Nanobody substitutions at the surface of a cytochrome c domain-containing protein

The target was a cytochrome c domain-containing protein from Betaproteobacteria, and the sequence used may be only one domain of it. Cytochrome c domains bind haem and typically carry electrons. The binder was a nanobody, a single antibody domain that contacts its target mainly through three loops, CDR1 to CDR3. All structures and affinity changes given here are a model's predictions; none was observed in an experiment. Numbering runs sequentially along each chain as shown, not by an antibody scheme.

Target sequence: MKRLFSQGLFAALALCAFSTSYAASSPEVEALVKEGHRLFTTEKFNGNGRVCETCHVAGGKTAGHLPNGKPMPSLMNAAAVFPRVRHGQVTSLEDQVRKCVGGAIEGTPPEYGSKELGALSVYITSLSEGKAIELGGTPQ

Starting nanobody sequence: QVQLQESGGGLVQAGGSLRLSCAVSGISIGLRTMYWYRQAPGKQRELVAIINAGDLIKYADSAKGRFTISRDNTKNTVYLQMDNLKPEDTAVYYCNAIIESKQYWGQGTQVTVSS

Modelled complex:
């Protein structure tokens, strides 16, 4: 069986090797997701001791809470609702991350274009991977 | 000064393909989120695709499966490959960046899909 298919089936080999049709994320993307998750759970941004996960529990995968204890939605669809427009003001996901760092964490927001902000943005986006853009939608 | 310049639009028959380019100057597009929007005649500008710092991608439902956003950081250029075009894809297409809640737009490139 194997021997027969190997010889006759070769052709498959070359095509498979090339088509790598699997849309697996690149090693670079996976590294950014992992780094973003690490920052989400551990980075204090020289602030008041909070990290992103202090309020966005379970890596942001479940409903969380504001510092005052009030509930808030999970991040499971959050990236899909950005960019968001409210009162004529546009807010990107990066803008929102920086606002949360400066606000709830009282820390130093990572710079636009930095690996830190990029990795956090990539991590949060990965929680909505495969979902369509849903401007004005509600995070879960 | 941030500048975005789209190109690659034109007239194409339904079922055809076009590749749009957005050349960016004044900022590096690496590790930044970039956007494609479109505006059809008489309609509001609508978001079509997002590509973030890690090349994670999100599409509007209307674009999913037919359009592909990508970028080349060495050329500082964002692309929108549009396949299986339909008359309802007729619009001016814009690339966009958002920095500190300020939007930067290109001049747009016209895409016209004939039946």
């Amino acid at each position: 069986m194997k021997r027969l298919f190997s010889q006759g089936l070769f052709a498959a080999l070359a095509l498979c090797a090339f088509s790598t049709s699997y849309a697996a994320s690149s090693p670079e993307v996976e590294a950014l997701v992992k780094e973003g998750h690490r920052l989400f759970t551990t980075e204090k941004f020289n602030g008041n001791g909070r990290v992103c996960e202090t309020c966005h529990v379970a890596g942001g995968k479940t409903a969380g809470h504001l510092p005052n204890g009030k509930p808030m939605p999970s991040l499971m669809n959050a990236a899909a609702v950005f960019p968001r427009v409210r009162h004529g003001q546009v807010t990107s996901l990066e803008d929102q991350v920086r606002k949360c760092v400066g606000g709830a964490i009282e820390g130093t927001p990572p710079e636009y274009g930095s690996k830190e902000l990029g990795a956090l943005s990539v991590y949060i986006t990965s929680l909505s991977e495969g979902k369509a853009i849903e401007l004005g939608g509600t995070p879960q | 000064q941030v500048q975005l310049q789209e190109s690659g639009g034109g007239l194409v028959q339904a079922g055809g393909s076009l590749r749009l380019s957005c050349a960016v100057s004044g900022i590096s597009i690496g590790l930044r989120t970039m956007y494609w929007y479109r505006q059809a005649p008489g309609k509001q500008r609508e978001l079509v695709a997002i590509i973030n710092a890690g090349d994670l991608i999100k599409y509007a439902d209307s674009a999913k499966g037919r359009f592909t956003i990508s970028r080349d950081n060495t050329k500082n250029t964002v692309y929108l490959q549009m396949d299986n075009l339909k008359p309802e894809d007729t619009a001016v297409y814009y690339c966009n960046a958002i920095i500190e809640s300020k939007q930067y737009w290109g001049q747009g490139t016209q895409v016209t899909v004939s039946s």

The modelled site was largely helical, with a short strand and several loops. It offered greasy patches (target V29, V122, P83, V90 and I133), acidic residues (E94 and D95) and basic ones (K99 and K115). In the starting nanobody, CDR1 placed L31 on K115, T33 at E94 and Y35 on P83. In CDR2, I50 met I133, N52 hydrogen-bonded to T125, and L56 sat among V29, V122, T125 and S126. In CDR3, I98 lay against P83, V90 and S92, while E100 and S101 reached D95. Each candidate below was compared with the parent sequence, meaning the best design up to that point.

The first candidate carried I98L in CDR3. Predicted affinity was much lower, and the parent sequence was kept. I98 had packed against target P83, V90 and S92; L98 kept V90 and S92 but lost P83. The two side chains are equally greasy and similar in size, so the contacts do not convincingly explain so large a drop.

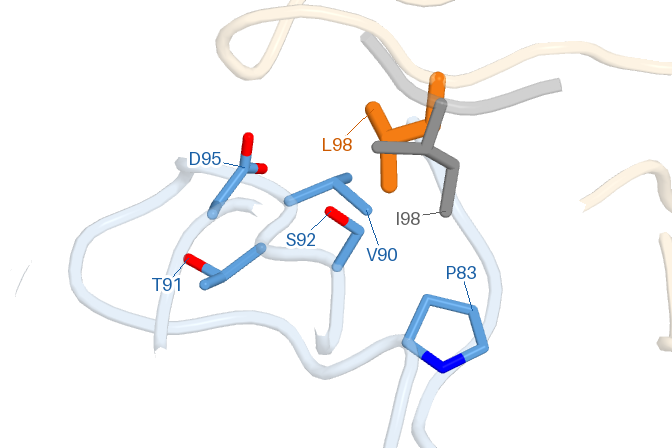
Close-up of I98L, with the old side chain in gray, the new one in orange and target residues, including P83, V90 and S92, in blue. Here and below, any dashes link polar atoms that lie close in one sampled model; the discussion ignores those that don't recur across predictions.

The next candidate combined L31A in CDR1 with E100V in CDR3. It too had much lower predicted affinity and was set aside. L31 had packed on target K115, and E100 had packed on Y112 while its backbone hydrogen-bonded to D95 and Y112. The model could not place either new residue reliably. Alanine offers less surface than leucine, and valine lacks glutamate's charge, but the two effects cannot be separated.

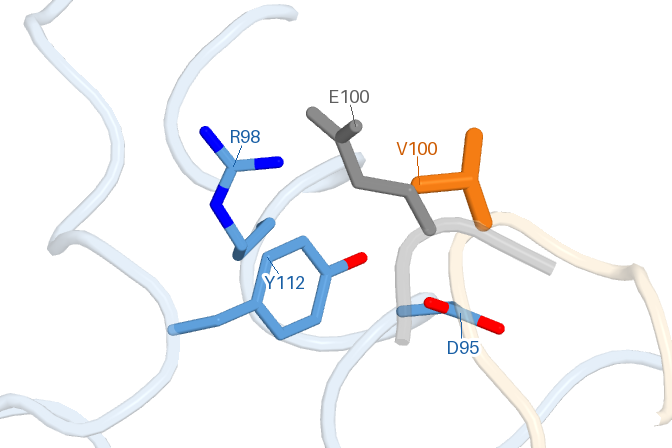
Close-up of E100V near target D95, R98 and Y112.

Y35G in CDR1 and Y59R in CDR2 were then tried together. Predicted affinity was lower, and the parent sequence stood. Y35 had packed on target P83, whereas G35 made no lasting contact; Y59 had only grazed A132 and I133, and R59 did not hold on to them. The binder also shifted in the model. Glycine has no side chain to cover P83, which probably contributed.

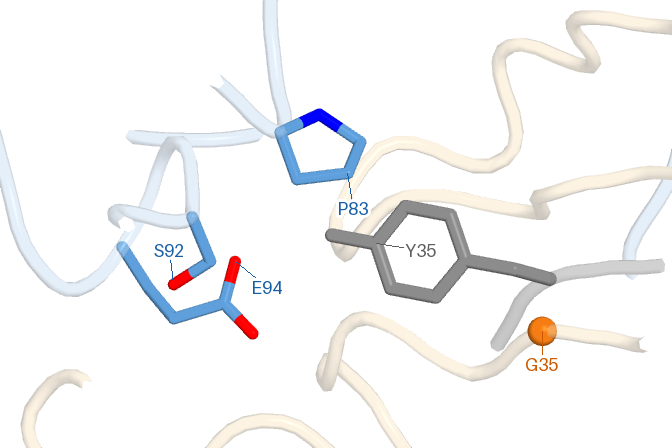
Close-up of Y35G near target P83, S92 and E94.

S101E, in CDR3, was tested alone. Predicted affinity was higher, so E101 entered the parent sequence. S101 had bonded to target V90 and D95. E101 kept a backbone hydrogen bond to D95, added one to Q89, and gained a side-chain hydrogen bond to T91 and a salt bridge with K99. Attraction between its negative charge and K99 likely helped, even though the like charge of D95 was close by.

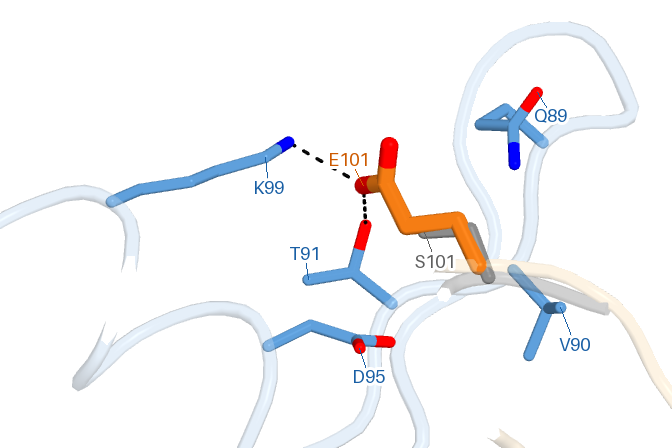
Close-up of S101E near target Q89, V90, T91, D95 and K99.

Three CDR2 substitutions followed in one candidate: I50Y, A53S and L56F. Predicted affinity was lower, and none was carried forward. Y50 still packed on target I133, S53 added a hydrogen bond to the backbone of G118, and F56 reached V33 and E129 beyond the residues L56 had touched. The one listed loss was R32 packing on G113. These mostly richer contacts do not account for the decline.

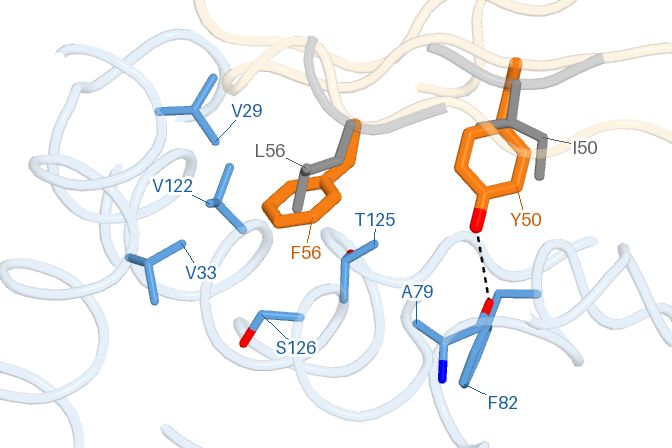
Close-up of L56F and I50Y near target V29, V33, A79, F82, V122, T125 and S126.

L31N and T33I in CDR1 were joined with I99Y in CDR3. Predicted affinity was essentially unchanged, and the parent sequence was retained. N31 exchanged packing on target K115 for G113 and S114, with a hydrogen bond to the backbone of G113. I33 lost the side-chain hydrogen bond to E94 but packed on it and on L93, and Y99 stayed on Y112. E100 lost its backbone hydrogen bonds to D95 and Y112. Gains and losses may have offset one another.

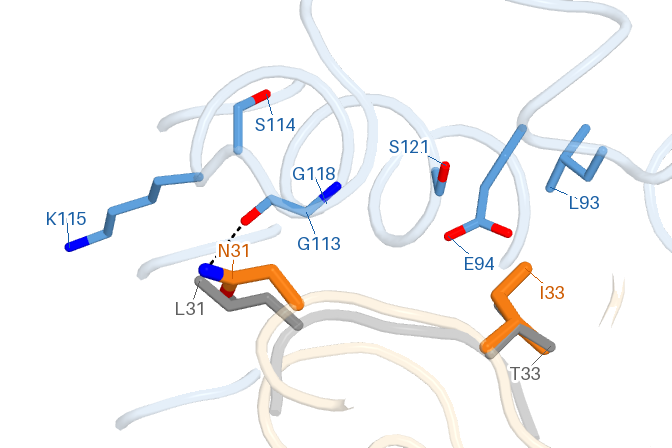
Close-up of L31N and T33I near target L93, E94, G113, S114 and K115.

N52R in CDR2 was paired with E101Q in CDR3. Predicted affinity rose, and both became part of the parent sequence. N52 had hydrogen-bonded to target T125; R52 instead bonded to the backbone of A79 and F82. Q101 gave up the salt bridge with K99 but hydrogen-bonded to K99, T91 and the backbone of V90. Being neutral, it also removed the like charge near D95, a plausible benefit. The pose shifted, and the two contributions were not isolated.

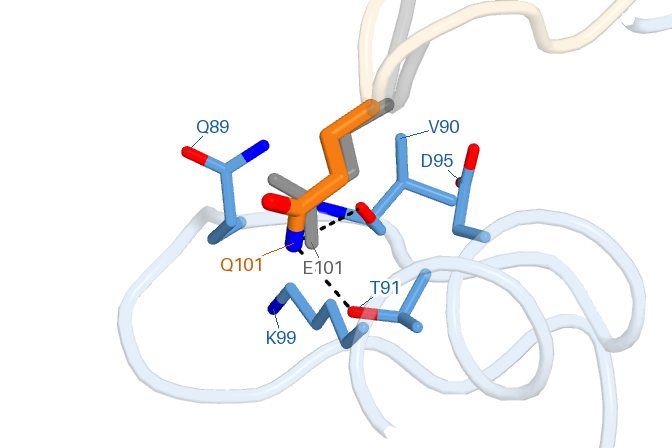
Close-up of E101Q near target Q89, V90, T91, D95 and K99.

A candidate with L31F, Y59M and I98T touched all three CDRs. Predicted affinity was about level with the parent sequence, which stayed in place. F31 kept target K115 and added S114, M59 made only marginal contact with I133, and T98 lost P83 while keeping V90 and S92. In a shifted pose, R52 formed a salt bridge with E94 as R32 lost Y112. That new attraction may have balanced the losses.

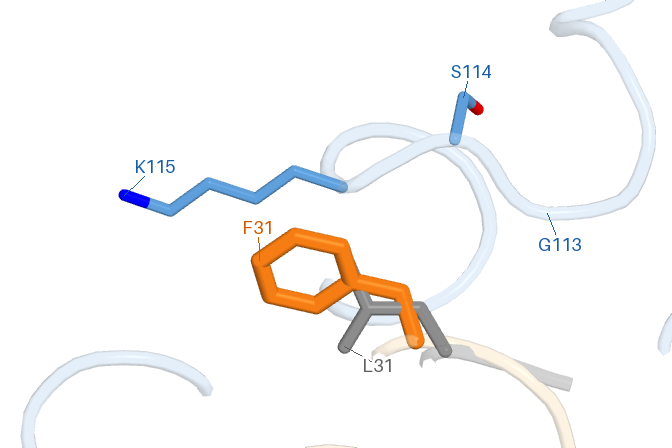
Close-up of L31F near target G113, S114 and K115.

K102R changed a single CDR3 residue. It left predicted affinity almost where it was and was not adopted. Both K102 and R102 merely brushed target V90, although the pose moved and some contacts elsewhere were exchanged. Since both side chains are positively charged and this one sat at the margin, a small effect is unsurprising.

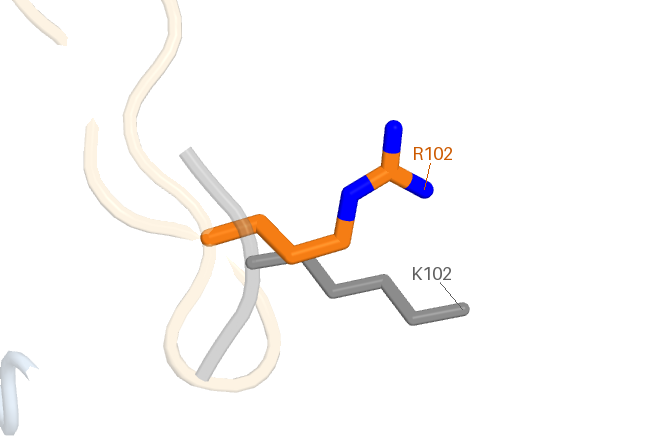
Close-up of K102R, with no target residue near enough to be drawn.

R32H, T33Y and Y35L altered three neighbours in CDR1. Predicted affinity was much lower, and the parent sequence was unchanged. Before, R32 had contacted target Y112 and G113, T33 had hydrogen-bonded to E94, and Y35 had packed on P83. Afterwards the model gave no dependable position for any of the three. Tyrosine is much bulkier than threonine and may have crowded the loop, but the candidate does not show which substitution mattered most.

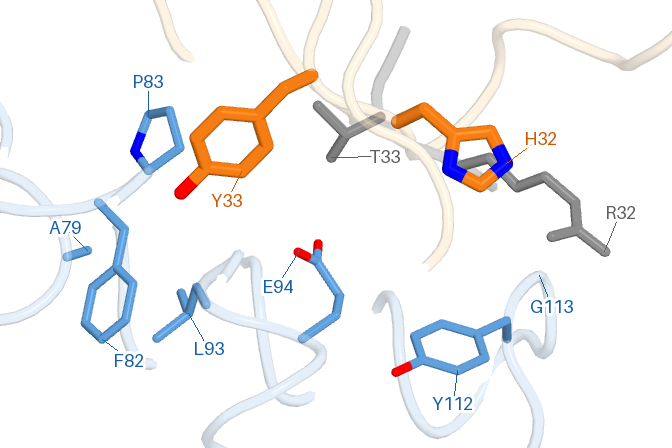
Close-up of T33Y and R32H near target A79, F82, P83, L93, E94, Y112 and G113.

T33V in CDR1 was combined with R52G in CDR2. This also brought a large fall in predicted affinity, and neither was kept. V33 packed on target E94 but lost the hydrogen bond, while G52 made no stable contact in place of R52's bonds to the backbone of A79 and F82. Q101 also lost its contacts with V90. Glycine's lack of a side chain probably hurt, though the pair was never separated.

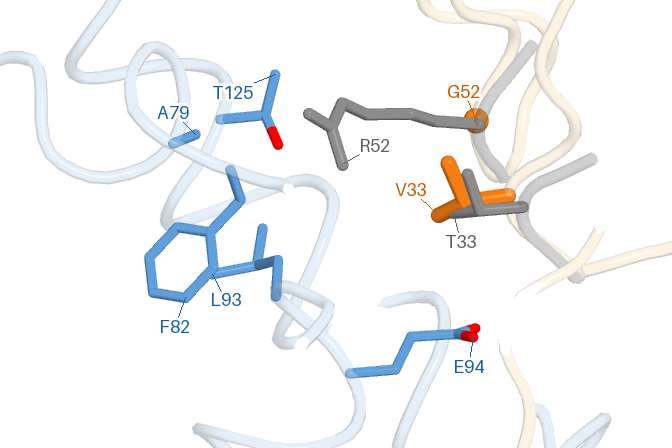
Close-up of R52G and T33V near target A79, F82, L93, E94 and T125.

G30I in CDR1 was tested with I57A and K58R in CDR2. Predicted affinity was higher, and all three joined the parent sequence. I30 only skimmed target G113, and A57 gave up packing on G136. R58 replaced K58's hydrogen bond to the backbone of A80 with one to the backbone of T125, on which it also packed. In the shifted pose, R52 made a salt bridge with E94 and a hydrogen bond to T125. Opposite charges at R52 and E94 may have contributed, but no single substitution can be credited.

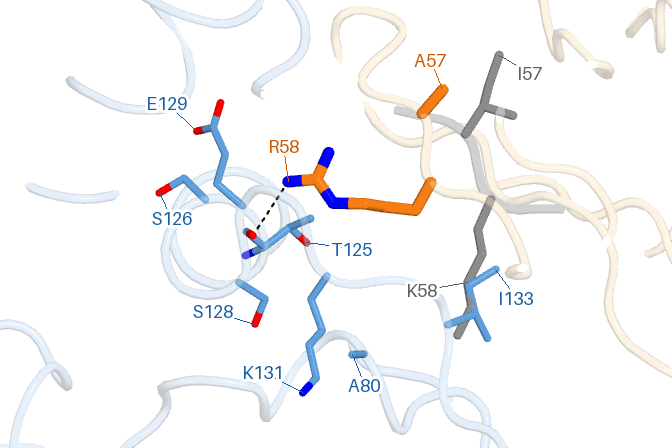
Close-up of K58R and I57A near target A80, T125, S126, S128, E129, K131 and I133.

R52H in CDR2 was then combined with I98S and Q101W in CDR3. Predicted affinity was lower, and the parent sequence was retained. H52 only grazed target V122 and T125, without the salt bridge to E94. S98 had slight contacts where I98 had packed, and W101 kept T91 but lost its hydrogen bonds to K99 and the backbone of V90. The smaller, more polar S98 probably covered the greasy surface less well, though all three changes may have mattered.

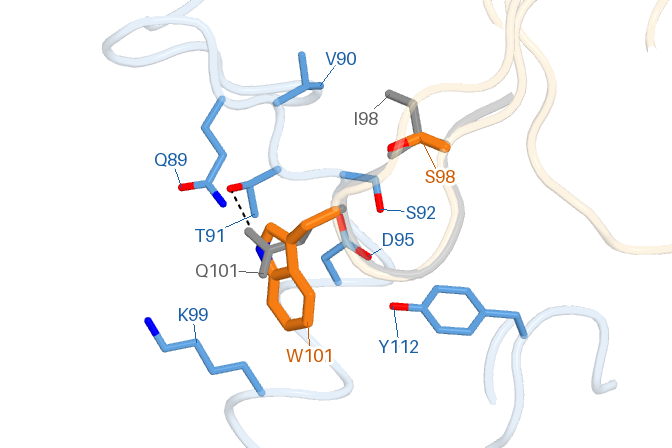
Close-up of Q101W and I98S near target Q89, V90, T91, S92, D95, K99 and Y112.

R52P and L56F formed another CDR2 pair. Predicted affinity was lower, so neither was carried forward. P52 barely met target T125 and lost the salt bridge with E94, whereas F56 gained V33, S126 and E129. Proline has no charge with which to attract E94, a likely cost that the additional packing did not offset.

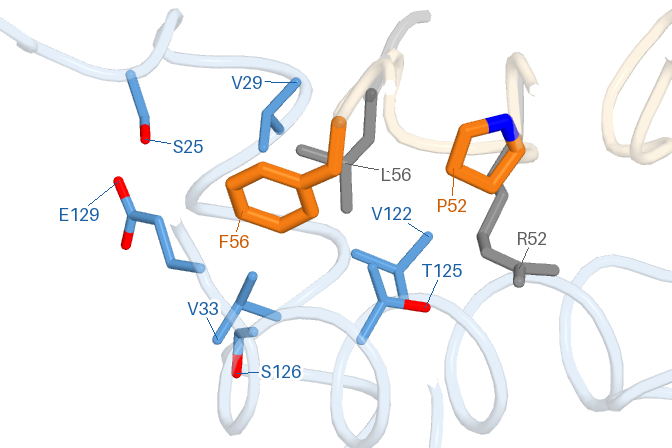
Close-up of L56F and R52P near target V29, V33, V122, T125, S126 and E129.

Y59F, in CDR2, was made alone. Predicted affinity was practically the same, and the parent sequence remained in place. The backbone hydrogen bond between residue 59 and target I133 was present with either side chain. The tyrosine hydroxyl therefore appeared to add little.

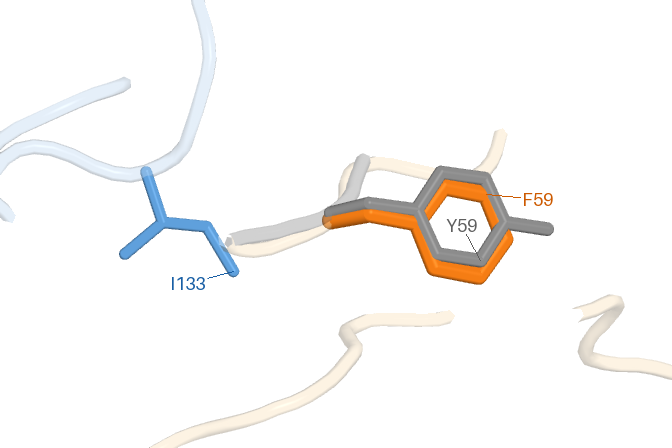
Close-up of Y59F near target I133.

The best design overall was the parent sequence last updated with G30I, I57A and K58R. It also carried N52R and, at position 101, Q in place of the original S. Its predicted affinity was far higher than that of the starting nanobody.

Final nanobody sequence: QVQLQESGGGLVQAGGSLRLSCAVSGISIILRTMYWYRQAPGKQRELVAIIRAGDLARYADSAKGRFTISRDNTKNTVYLQMDNLKPEDTAVYYCNAIIEQKQYWGQGTQVTVSS

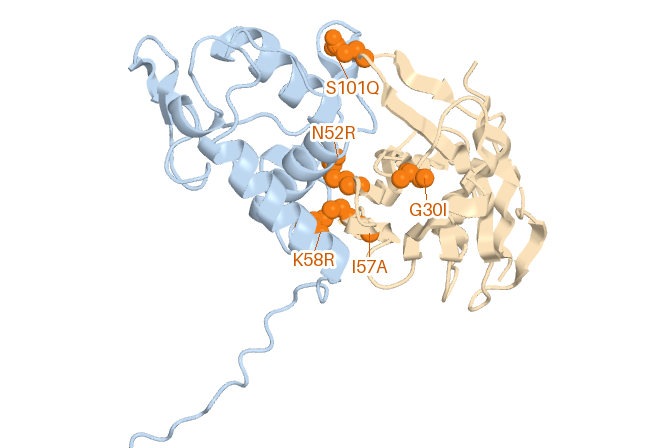
The whole final complex, with the target in pale blue, the binder in pale orange and the side chains that differ from the start as orange spheres.

Taken together, the predictions favored a binder that covered this target's greasy patches and answered its charged and polar groups. At position 101, a medium-sized polar side chain suited the area around target V90, T91, D95 and K99: E improved on S, and Q was favored alongside N52R, while W was part of a weaker candidate. At position 52, R was favored near E94 and T125; G, H and P all appeared in weaker candidates, though always with other changes. R58, beside T125, belonged to a favorable trio but was never tested alone.

Among the greasy contacts, I98 was best not replaced by L, although T was tolerated in combination. Y35 on P83 appeared worth keeping, since G and L occurred only in weaker candidates, and L56 was preferable to F in both combinations tried. Position 31 tolerated N or F in combination, while A accompanied a large loss. T33 remained a sound choice near E94: I was tolerated, but Y and V came with large losses. Position 59 tolerated F, and K102 could become R, with little effect. The predictions advised against stripping side chains from the centre of the interface, and against assuming that a larger side chain or a longer list of contacts means tighter binding.